Target, a bacterial 4Fe-4S dicluster domain-containing protein: MGRFKISVNPEGCDGCAICLDVCPRGVFELESEKAVVSNAEKCENCTACFKQCPQKVISIGVPIENFYQ

Starting antibody Fv: VH: QVQLVQSGGEVKKPGASVKVSCKASGYIFAYDLISWVRQAPGQGLEWMGWIDLTDGETNYEQKFQGRVTMTTDTSTGTAYMELRSLTSDDTAVYYCARGYKLPSSKAPSNARIVWGQGTTVTVSS VL: DIQLTQSPDSLAVSLGERATINCKSSQSLLYSRLKRNLLAWYQQKPGQPPKLLIYWASSRKSGVPDRFSGSGSGTDFTLTISSLQAEDVAVYYCQQSLSTPYTFGGGTKVDIK

A model of the two together, with the target as the first chain:
Amino acid sequence: MGRFKISVNPEGCDGCAICLDVCPRGVFELESEKAVVSNAEKCENCTACFKQCPQKVISIGVPIENFYQ
Amino acid sequence: QVQLVQSGGEVKKPGASVKVSCKASGYIFAYDLISWVRQAPGQGLEWMGWIDLTDGETNYEQKFQGRVTMTTDTSTGTAYMELRSLTSDDTAVYYCARGYKLPSSKAPSNARIVWGQGTTVTVSS
Amino acid sequence: DIQLTQSPDSLAVSLGERATINCKSSQSLLYSRLKRNLLAWYQQKPGQPPKLLIYWASSRKSGVPDRFSGSGSGTDFTLTISSLQAEDVAVYYCQQSLSTPYTFGGGTKVDIK
Repeated sequence: MGRFKISVNPEGCDGCAICLDVCPRGVFELESEKAVVSNAEKCENCTACFKQCPQKVISIGVPIENFYQ
Repeated sequence: QVQLVQSGGEVKKPGASVKVSCKASGYIFAYDLISWVRQAPGQGLEWMGWIDLTDGETNYEQKFQGRVTMTTDTSTGTAYMELRSLTSDDTAVYYCARGYKLPSSKAPSNARIVWGQGTTVTVSS
Repeated sequence: DIQLTQSPDSLAVSLGERATINCKSSQSLLYSRLKRNLLAWYQQKPGQPPKLLIYWASSRKSGVPDRFSGSGSGTDFTLTISSLQAEDVAVYYCQQSLSTPYTFGGGTKVDIK
């Protein structure tokens, strides 16, 4: 099972913590009032964080391993 | 830079109703939550309830259930709190506070909370 | 309902000295999805709305001086002002947001000795 590419655009993030709350795997932490990806390897590509981010600053893509293939 | 602007103070007689407005500046998100808190003179803070600005969902403290109605106008980003059957015990400053509603817990996200300036309601005969 | 008990009700602290305020909850405030205790600390000065200082027990709100710190977990929480300044004279409240009603502590008045 590959690791999914997941990122947060910090310039658009307002620190609401919704992504922390909806993620069942603990992928995100809050640093300096911004969401950061701290455990990308735990992501299961459920997309809840992407769908529910009010600022639309979360990206989820194909696994990094597959991207380099 | 986010602000909440509340309506002006009011003087009411016992038995009347009061409706306080709270206009939220800026973008309205699906998870915007307005909480209402009051403070009687010389007393502490008392949570009254919340309303979700986007869909009108409410949660009232049991003590106010039946006397309070919280509503929203999503087109203007304004929340309203109406308290009916006023008594002198309802004399207080009424505050609104804005935060996100966390989807799983439905709790306010205190990380982004902003408070209005307060609205003084005086109930006297 | 979750009860919050603050202590002391008031304290007087010399300028530059440490002030310590306690908040005890009748139930654990840990929210497992965030791995955070849902406890906030507010400062309130006369005629003003409450001002958020600390959220999630220990996270300092942006713009709050670093002399303010929050600690504790579960049921026992502390707000510390490491070096009291004149502008810190206020009433301090804790609030839980784990379950409705989102109760406040009774407040702690801090004065300069």

The site spans the target's D14–A17 loop, helical I18, L20, D21, V22 and Q52, strand residues E29 and L30, and loop residues E33 and P54. It mixes acidic side chains with nonpolar patches.

HC and LC mark the antibody's heavy and light chains, each numbered sequentially; residues without a chain label belong to the target. Every structure and binding outcome here comes from computation, with nothing measured. Each mutant is made from the incumbent, the best design so far.

## Mutant 1

Problem: How does HC F29L+Y100K stack up against the incumbent on predicted binding?

Solution: Behind it. HC F29, in CDR-H1, rests on P54, which leucine only grazes. In CDR-H3, lysine keeps HC Y100's packing on C16, I18 and P54 but loses its contacts with D14, including a hydrogen bond. Losing either ring may be costly.

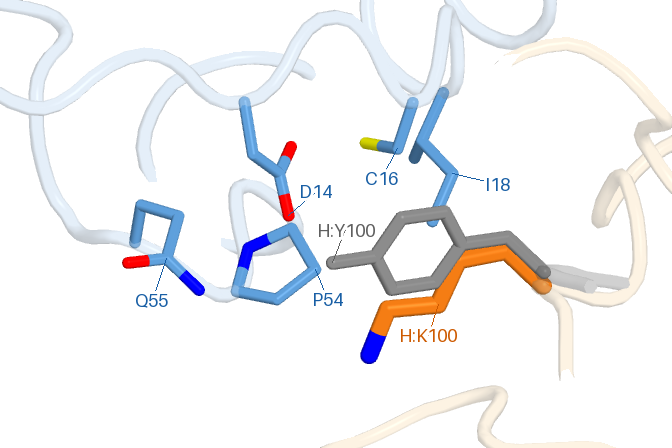
HC Y100K near D14, C16, I18 and P54, with the old side chain gray, the new one orange and target residues blue. Here and below, any dashes link polar atoms that lie close in one sampled model; the discussion ignores those that don't recur across predictions.

## Mutant 2

Problem: Is HC I28T+A30P+Y31Q expected to enhance or reduce affinity?

Solution: Enhance it, and this becomes the incumbent. HC Y31 gives up packing on I18 and Q52 and a hydrogen bond to Q52, and none of the new residues holds a steady contact. Elsewhere, LC R33 gains a salt bridge to D21 and LC W56 meets C16, while HC R112 leaves D14 and LC R36 loses its bridge to E29. The contacts give no clear explanation; proline may stiffen CDR-H1.

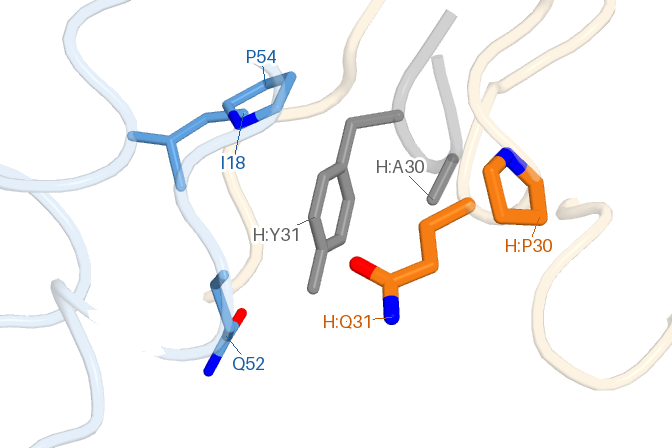
HC Y31Q+A30P beside I18, Q52 and P54.

## Mutant 3

Problem: Does HC T28I+D55S+K106G+A111R improve predicted binding?

Solution: No, it is a regression. Where HC A111 touches C16, arginine hydrogen-bonds to the D14 backbone, packs on G15 and forms a salt bridge with E33. The other three positions lack steady contacts before and after. LC W56 leaves C16, but the contacts mostly look favorable and do not account for the setback.

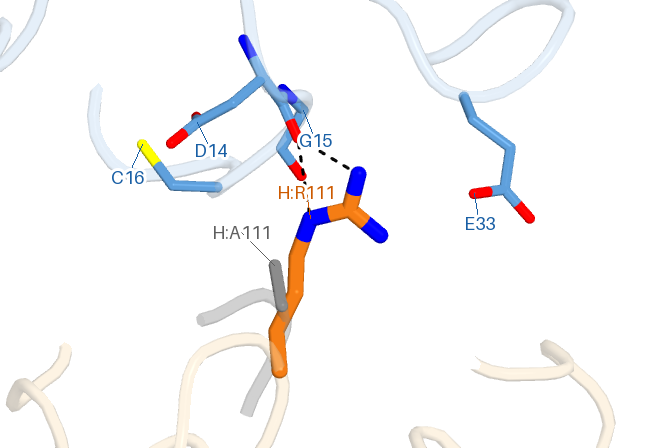
HC A111R with D14, G15, C16 and E33.

## Mutant 4

Problem: Where does HC L102D+S105F stand against the incumbent on computed binding?

Solution: Far behind, with no reliable binding pose. In the incumbent's CDR-H3, HC L102 packs on D21 and HC S105 brushes it. Aspartate could repel that carboxylate, and phenylalanine could crowd it.

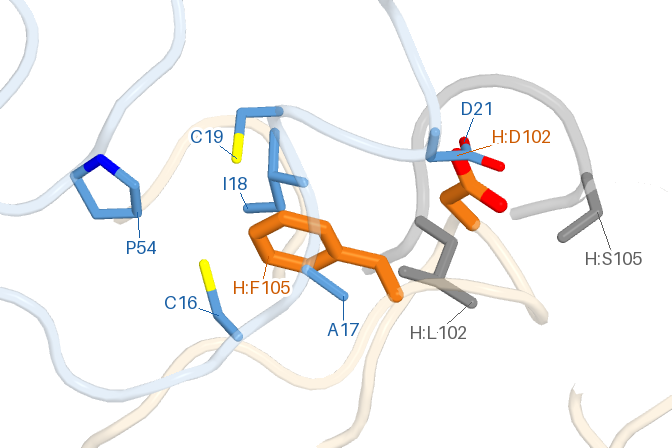
HC L102D+S105F laid onto the earlier pose, near A17, I18 and D21.

## Mutant 5

Problem: Should we expect HC Y100D+L102F+R112Y with LC L34Y to raise or lower affinity?

Solution: Expect a large drop, and a different pose. HC Y100's packing and hydrogen bonds to D14 and Q55 give way to faint contact with Q52. HC F102 loses D21, and HC 112 stays without steady contact. LC Y34 trades leucine's A17 and L20 for I18 and D21, hydrogen-bonding to the latter. Putting an acid where tyrosine meets D14 may help dislodge the antibody.

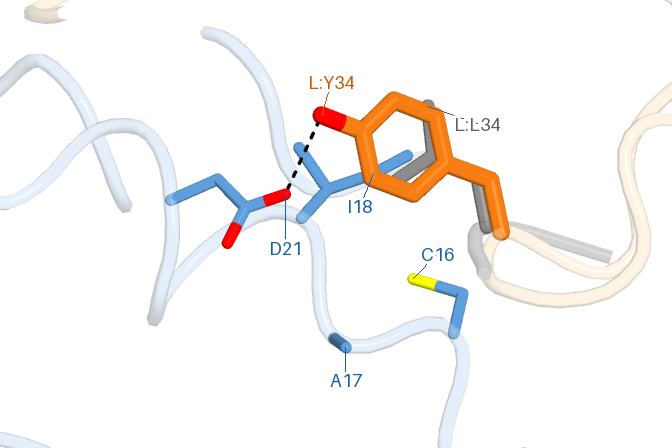
LC L34Y near A17, I18 and D21, with the old binder laid onto the new pose.

## Mutant 6

Problem: Is HC F29Y+P108I+A111K with LC L34I a predicted improvement?

Solution: Yes, a large one, giving a new incumbent. HC Y29 keeps P54, and its added hydroxyl bonds to Q55. HC K111 keeps C16, adds G15, hydrogen-bonds to the D14 backbone and pairs its charge with E33. LC I34 adds D21 to its packing on A17 and L20, while HC 108 remains without steady contact.

HC Q31 now engages I18 and the Q52 backbone. HC Y100 leaves P54 and swaps its bonds to D14 and Q55 for one to the C16 backbone. No edit can take sole credit, especially as arginine makes similar contacts at HC 111 in a losing mutant.

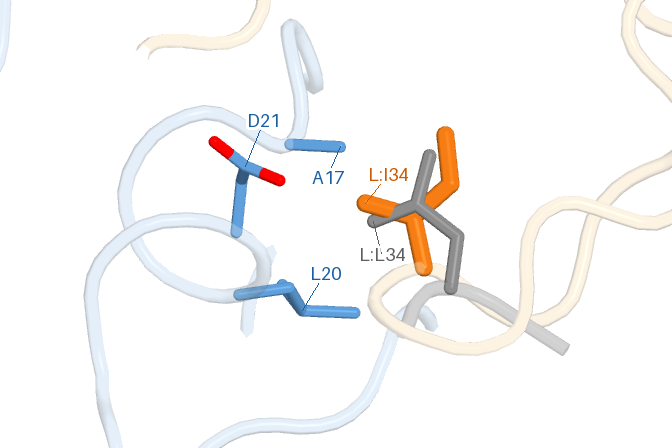
LC L34I against A17, L20 and D21.

## Mutant 7

Problem: How does HC L53P with LC T100D compare with the incumbent on modelled binding?

Solution: It falls behind. Neither position, in CDR-H2 and CDR-L3 respectively, steadily touches the target before or after, so contacts offer no explanation. Proline might distort its loop.

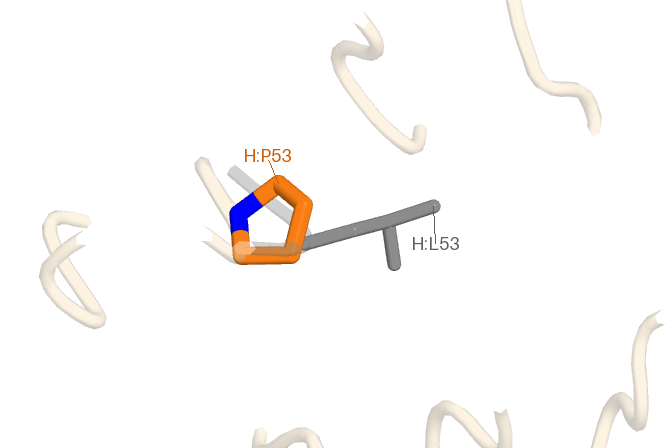
HC L53P, with no target residue close enough to draw.

## Mutant 8

Problem: Is HC Q31Y+Y100R+K111G predicted to strengthen or weaken binding?

Solution: It is predicted to weaken it greatly. HC R100 forms a salt bridge with D14 and touches P54, but abandons C16 and I18. Glycine loses all of HC K111's contacts, and HC Y31 merely skims K51 instead of holding I18 and Q52. One new charge pair apparently cannot repay these losses.

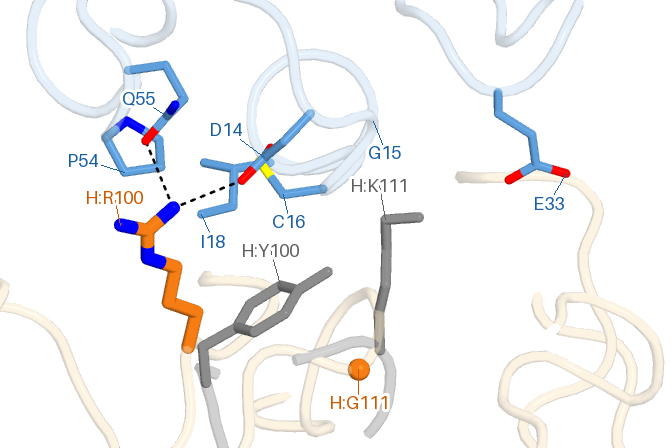
HC Y100R+K111G among D14, C16, I18 and E33.

## Mutant 9

Problem: Does HC Q31L+Y100N+L102D+S104L represent a gain in computed binding?

Solution: No, it is a severe regression, and no dependable pose emerges. The edits remove side chains that hydrogen-bond to the Q52 backbone (HC Q31), the C16 backbone (HC Y100) and D21 (HC S104). HC L102D again puts an acid where leucine meets D21, making repulsion one suspect among several.

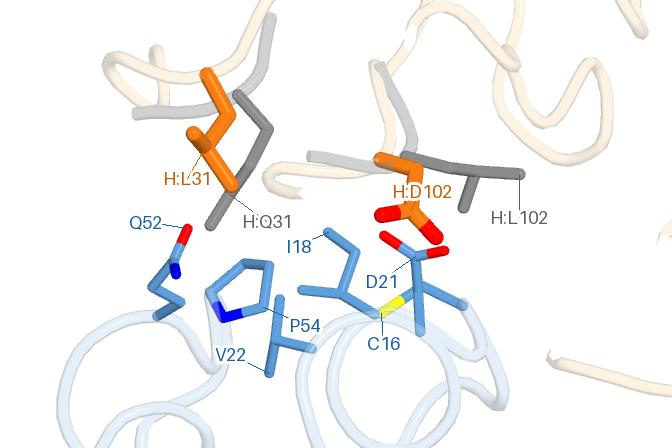
HC Q31L+L102D laid onto the earlier pose, near I18, D21 and Q52.

## Mutant 10

Problem: How does HC Y29R+Q31K+S104K with LC S59R stack up on predicted binding?

Solution: Well behind the incumbent. HC R29 keeps P54 and trades the Q55 hydrogen bond for a salt bridge to D14. HC K31 scarcely reaches Q52. HC K104 packs on D21 and V22 and keeps its backbone bond to D21, but loses serine's side-chain bond; HC L102 also slips off D21. LC 59 only grazes E33 either way. Positive charge alone seems insufficient on this acidic surface.

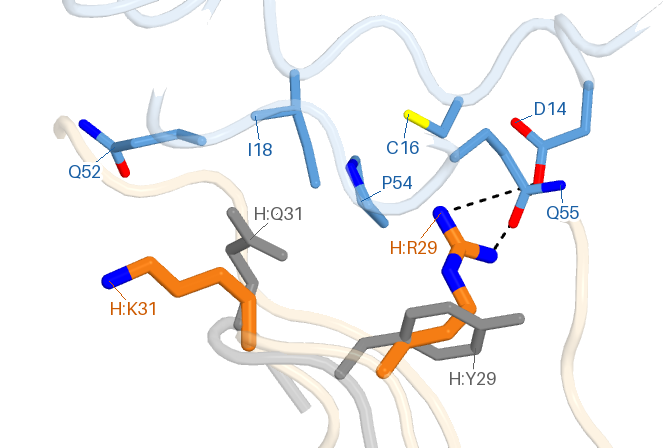
HC Y29R+Q31K near D14, I18, Q52 and P54.

## Mutant 11

Problem: Is HC Y29G+Q31E with LC R33L+Y55Q expected to help or hurt affinity?

Solution: It is expected to hurt badly. Leucine cannot reproduce LC R33's salt bridge to D21 or its hydrogen bonds to the D21 and C23 backbones. HC G29 loses P54 and Q55, and HC E31 hardly touches Q52. In the framework, LC Y55's bond to E33 disappears, although LC S59 picks one up. The lost anchors probably add up.

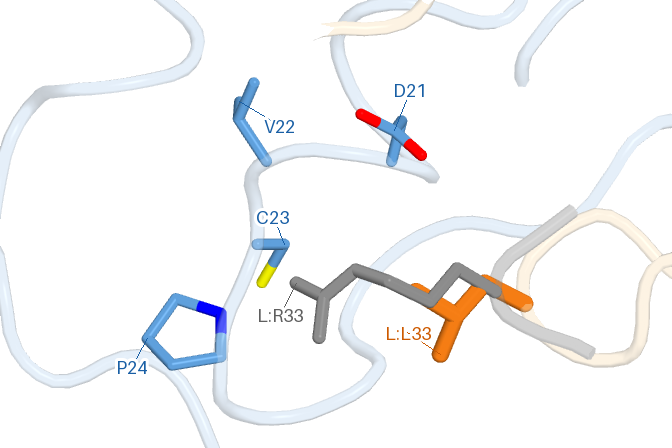
LC R33L beside D21, V22, C23 and P24.

## Mutant 12

Problem: Does HC I113A with LC T100D improve modelled binding?

Solution: Yes, and it becomes the incumbent. Neither position makes steady target contact before or after, though HC S104 gains packing on D21. Any effect is presumably indirect, perhaps through how CDR-H3 settles. Since mutant 7 shares LC T100D and the same parent, the opposite results point to the accompanying HC edits.

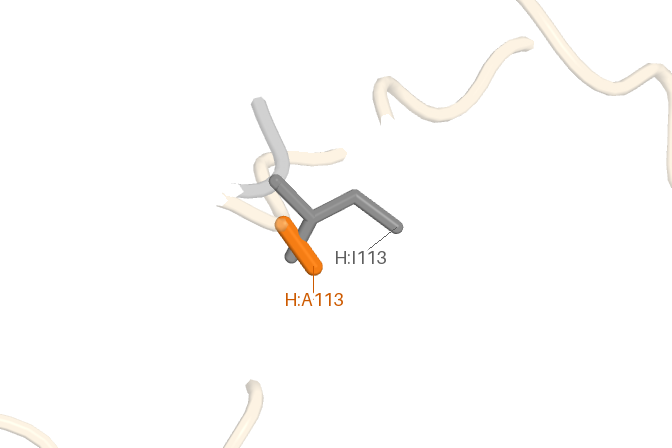
HC I113A, with no target residue near enough to show.

## Mutant 13

Problem: Where does HC Y29F+Q31Y+K111A with LC I34L rank on predicted binding?

Solution: Far below the incumbent, without a trustworthy pose. All four edits restore starting residues. By now HC Y29 packs on C16, I18 and P54 and hydrogen-bonds to D14, a bond phenylalanine cannot make. Alanine likewise cannot replace HC K111's salt bridge to E33. The result supports the four incumbent residues as a group.

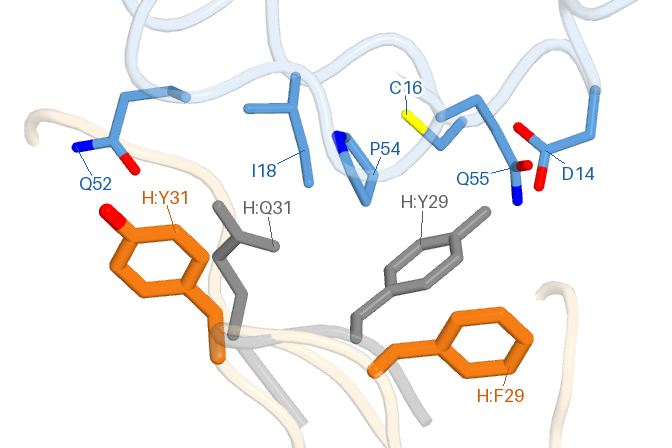
HC Y29F+Q31Y laid onto the earlier pose, near D14, I18, Q52 and P54.

## Mutant 14

Problem: Should LC I34F+D100E be expected to enhance or reduce affinity?

Solution: Reduce it sharply; the model finds no convincing pose. LC I34, in CDR-L1, fits against A17, L20 and D21, while LC D100 has no steady contact. An oversized ring is the likelier culprit, consistent with tyrosine here in mutant 5, though neither is tested alone.

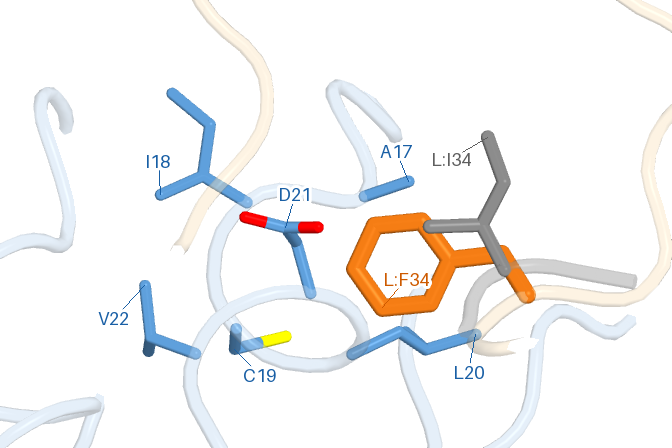
LC I34F laid onto the earlier pose, by A17, L20 and D21.

## Mutant 15

Problem: Is HC Y29V+Y100N a step forward in computed binding?

Solution: No, a long step back. HC V29 retains only P54, and HC N100 just brushes I18, so both tyrosines' hydrogen bonds and their cover over C16 vanish. HC Y27 also loses its bond to the P54 backbone, while HC R112 gains a salt bridge to D14. The shorter side chains probably cannot fill this patch.

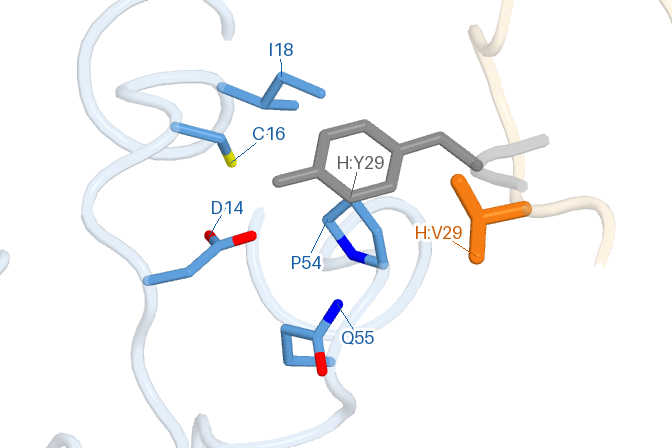
HC Y29V near D14, C16, I18 and P54.

## Mutant 16

Problem: How does HC L102H with LC Y31R+W56V fare against the incumbent on predicted binding?

Solution: Far worse, with no pose placed reliably. HC L102 and LC Y31 both pack on D21, and the tyrosine hydrogen-bonds to it. LC W56, in CDR-L2, spans C16, A17 and L30, a surface valine is probably too small to cover.

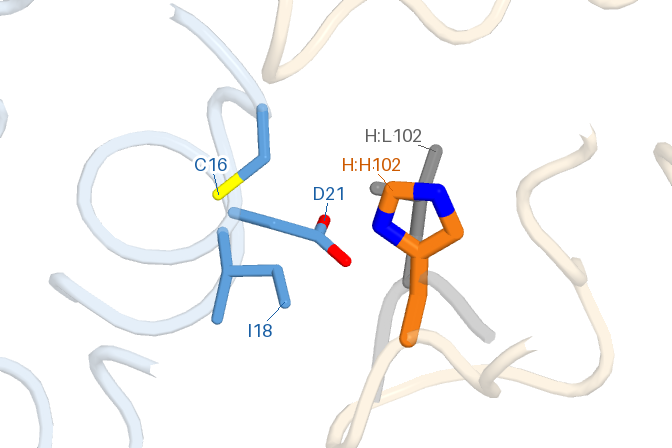
HC L102H near C16, I18 and D21.

## What the target wants

The best design is mutant 12, with a confidently modelled interface and far better predicted binding than the start. It carries HC I28T+F29Y+A30P+Y31Q+P108I+A111K+I113A and LC L34I+T100D.

Final sequence: VH: QVQLVQSGGEVKKPGASVKVSCKASGYTYPQDLISWVRQAPGQGLEWMGWIDLTDGETNYEQKFQGRVTMTTDTSTGTAYMELRSLTSDDTAVYYCARGYKLPSSKAISNKRAVWGQGTTVTVSS VL: DIQLTQSPDSLAVSLGERATINCKSSQSLLYSRIKRNLLAWYQQKPGQPPKLLIYWASSRKSGVPDRFSGSGSGTDFTLTISSLQAEDVAVYYCQQSLSDPYTFGGGTKVDIK

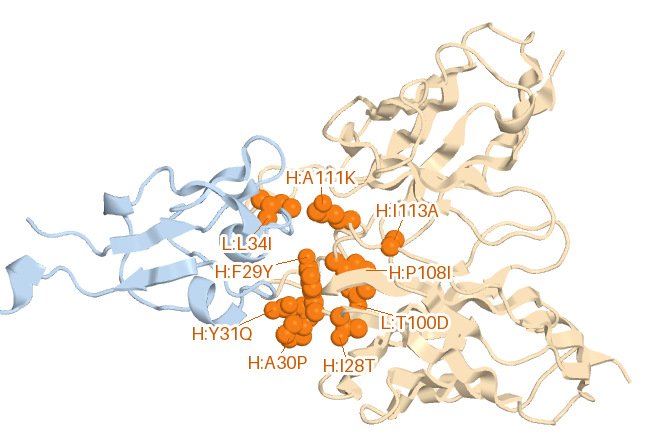
The final complex, target pale blue and binder pale orange, with side chains that differ from the start as orange spheres.

Since edits always come in groups, the advice for any one position is an inference. The predictions favor tyrosines at HC 29 and HC 100, covering C16 and I18 while offering hydrogen bonds, and glutamine at HC 31 bonding to Q52. Around D21 they favor polar partners (HC S104, LC Y31 and LC R33) alongside aliphatic packing from HC L102 and LC I34. HC P103 covers I18 and V22, and LC W56 supplies a broad ring over C16, A17 and L30. Lysines meet the other acids, HC K111 at E33 and LC K35 at E29.

The predictions disfavor an acid or a ring at HC 102, aromatic bulk at LC 34, and shrinking the interface aromatics. They also discourage trading those tyrosines for positive charge: on this target, a new salt bridge seems a poor exchange for established packing and hydrogen bonds.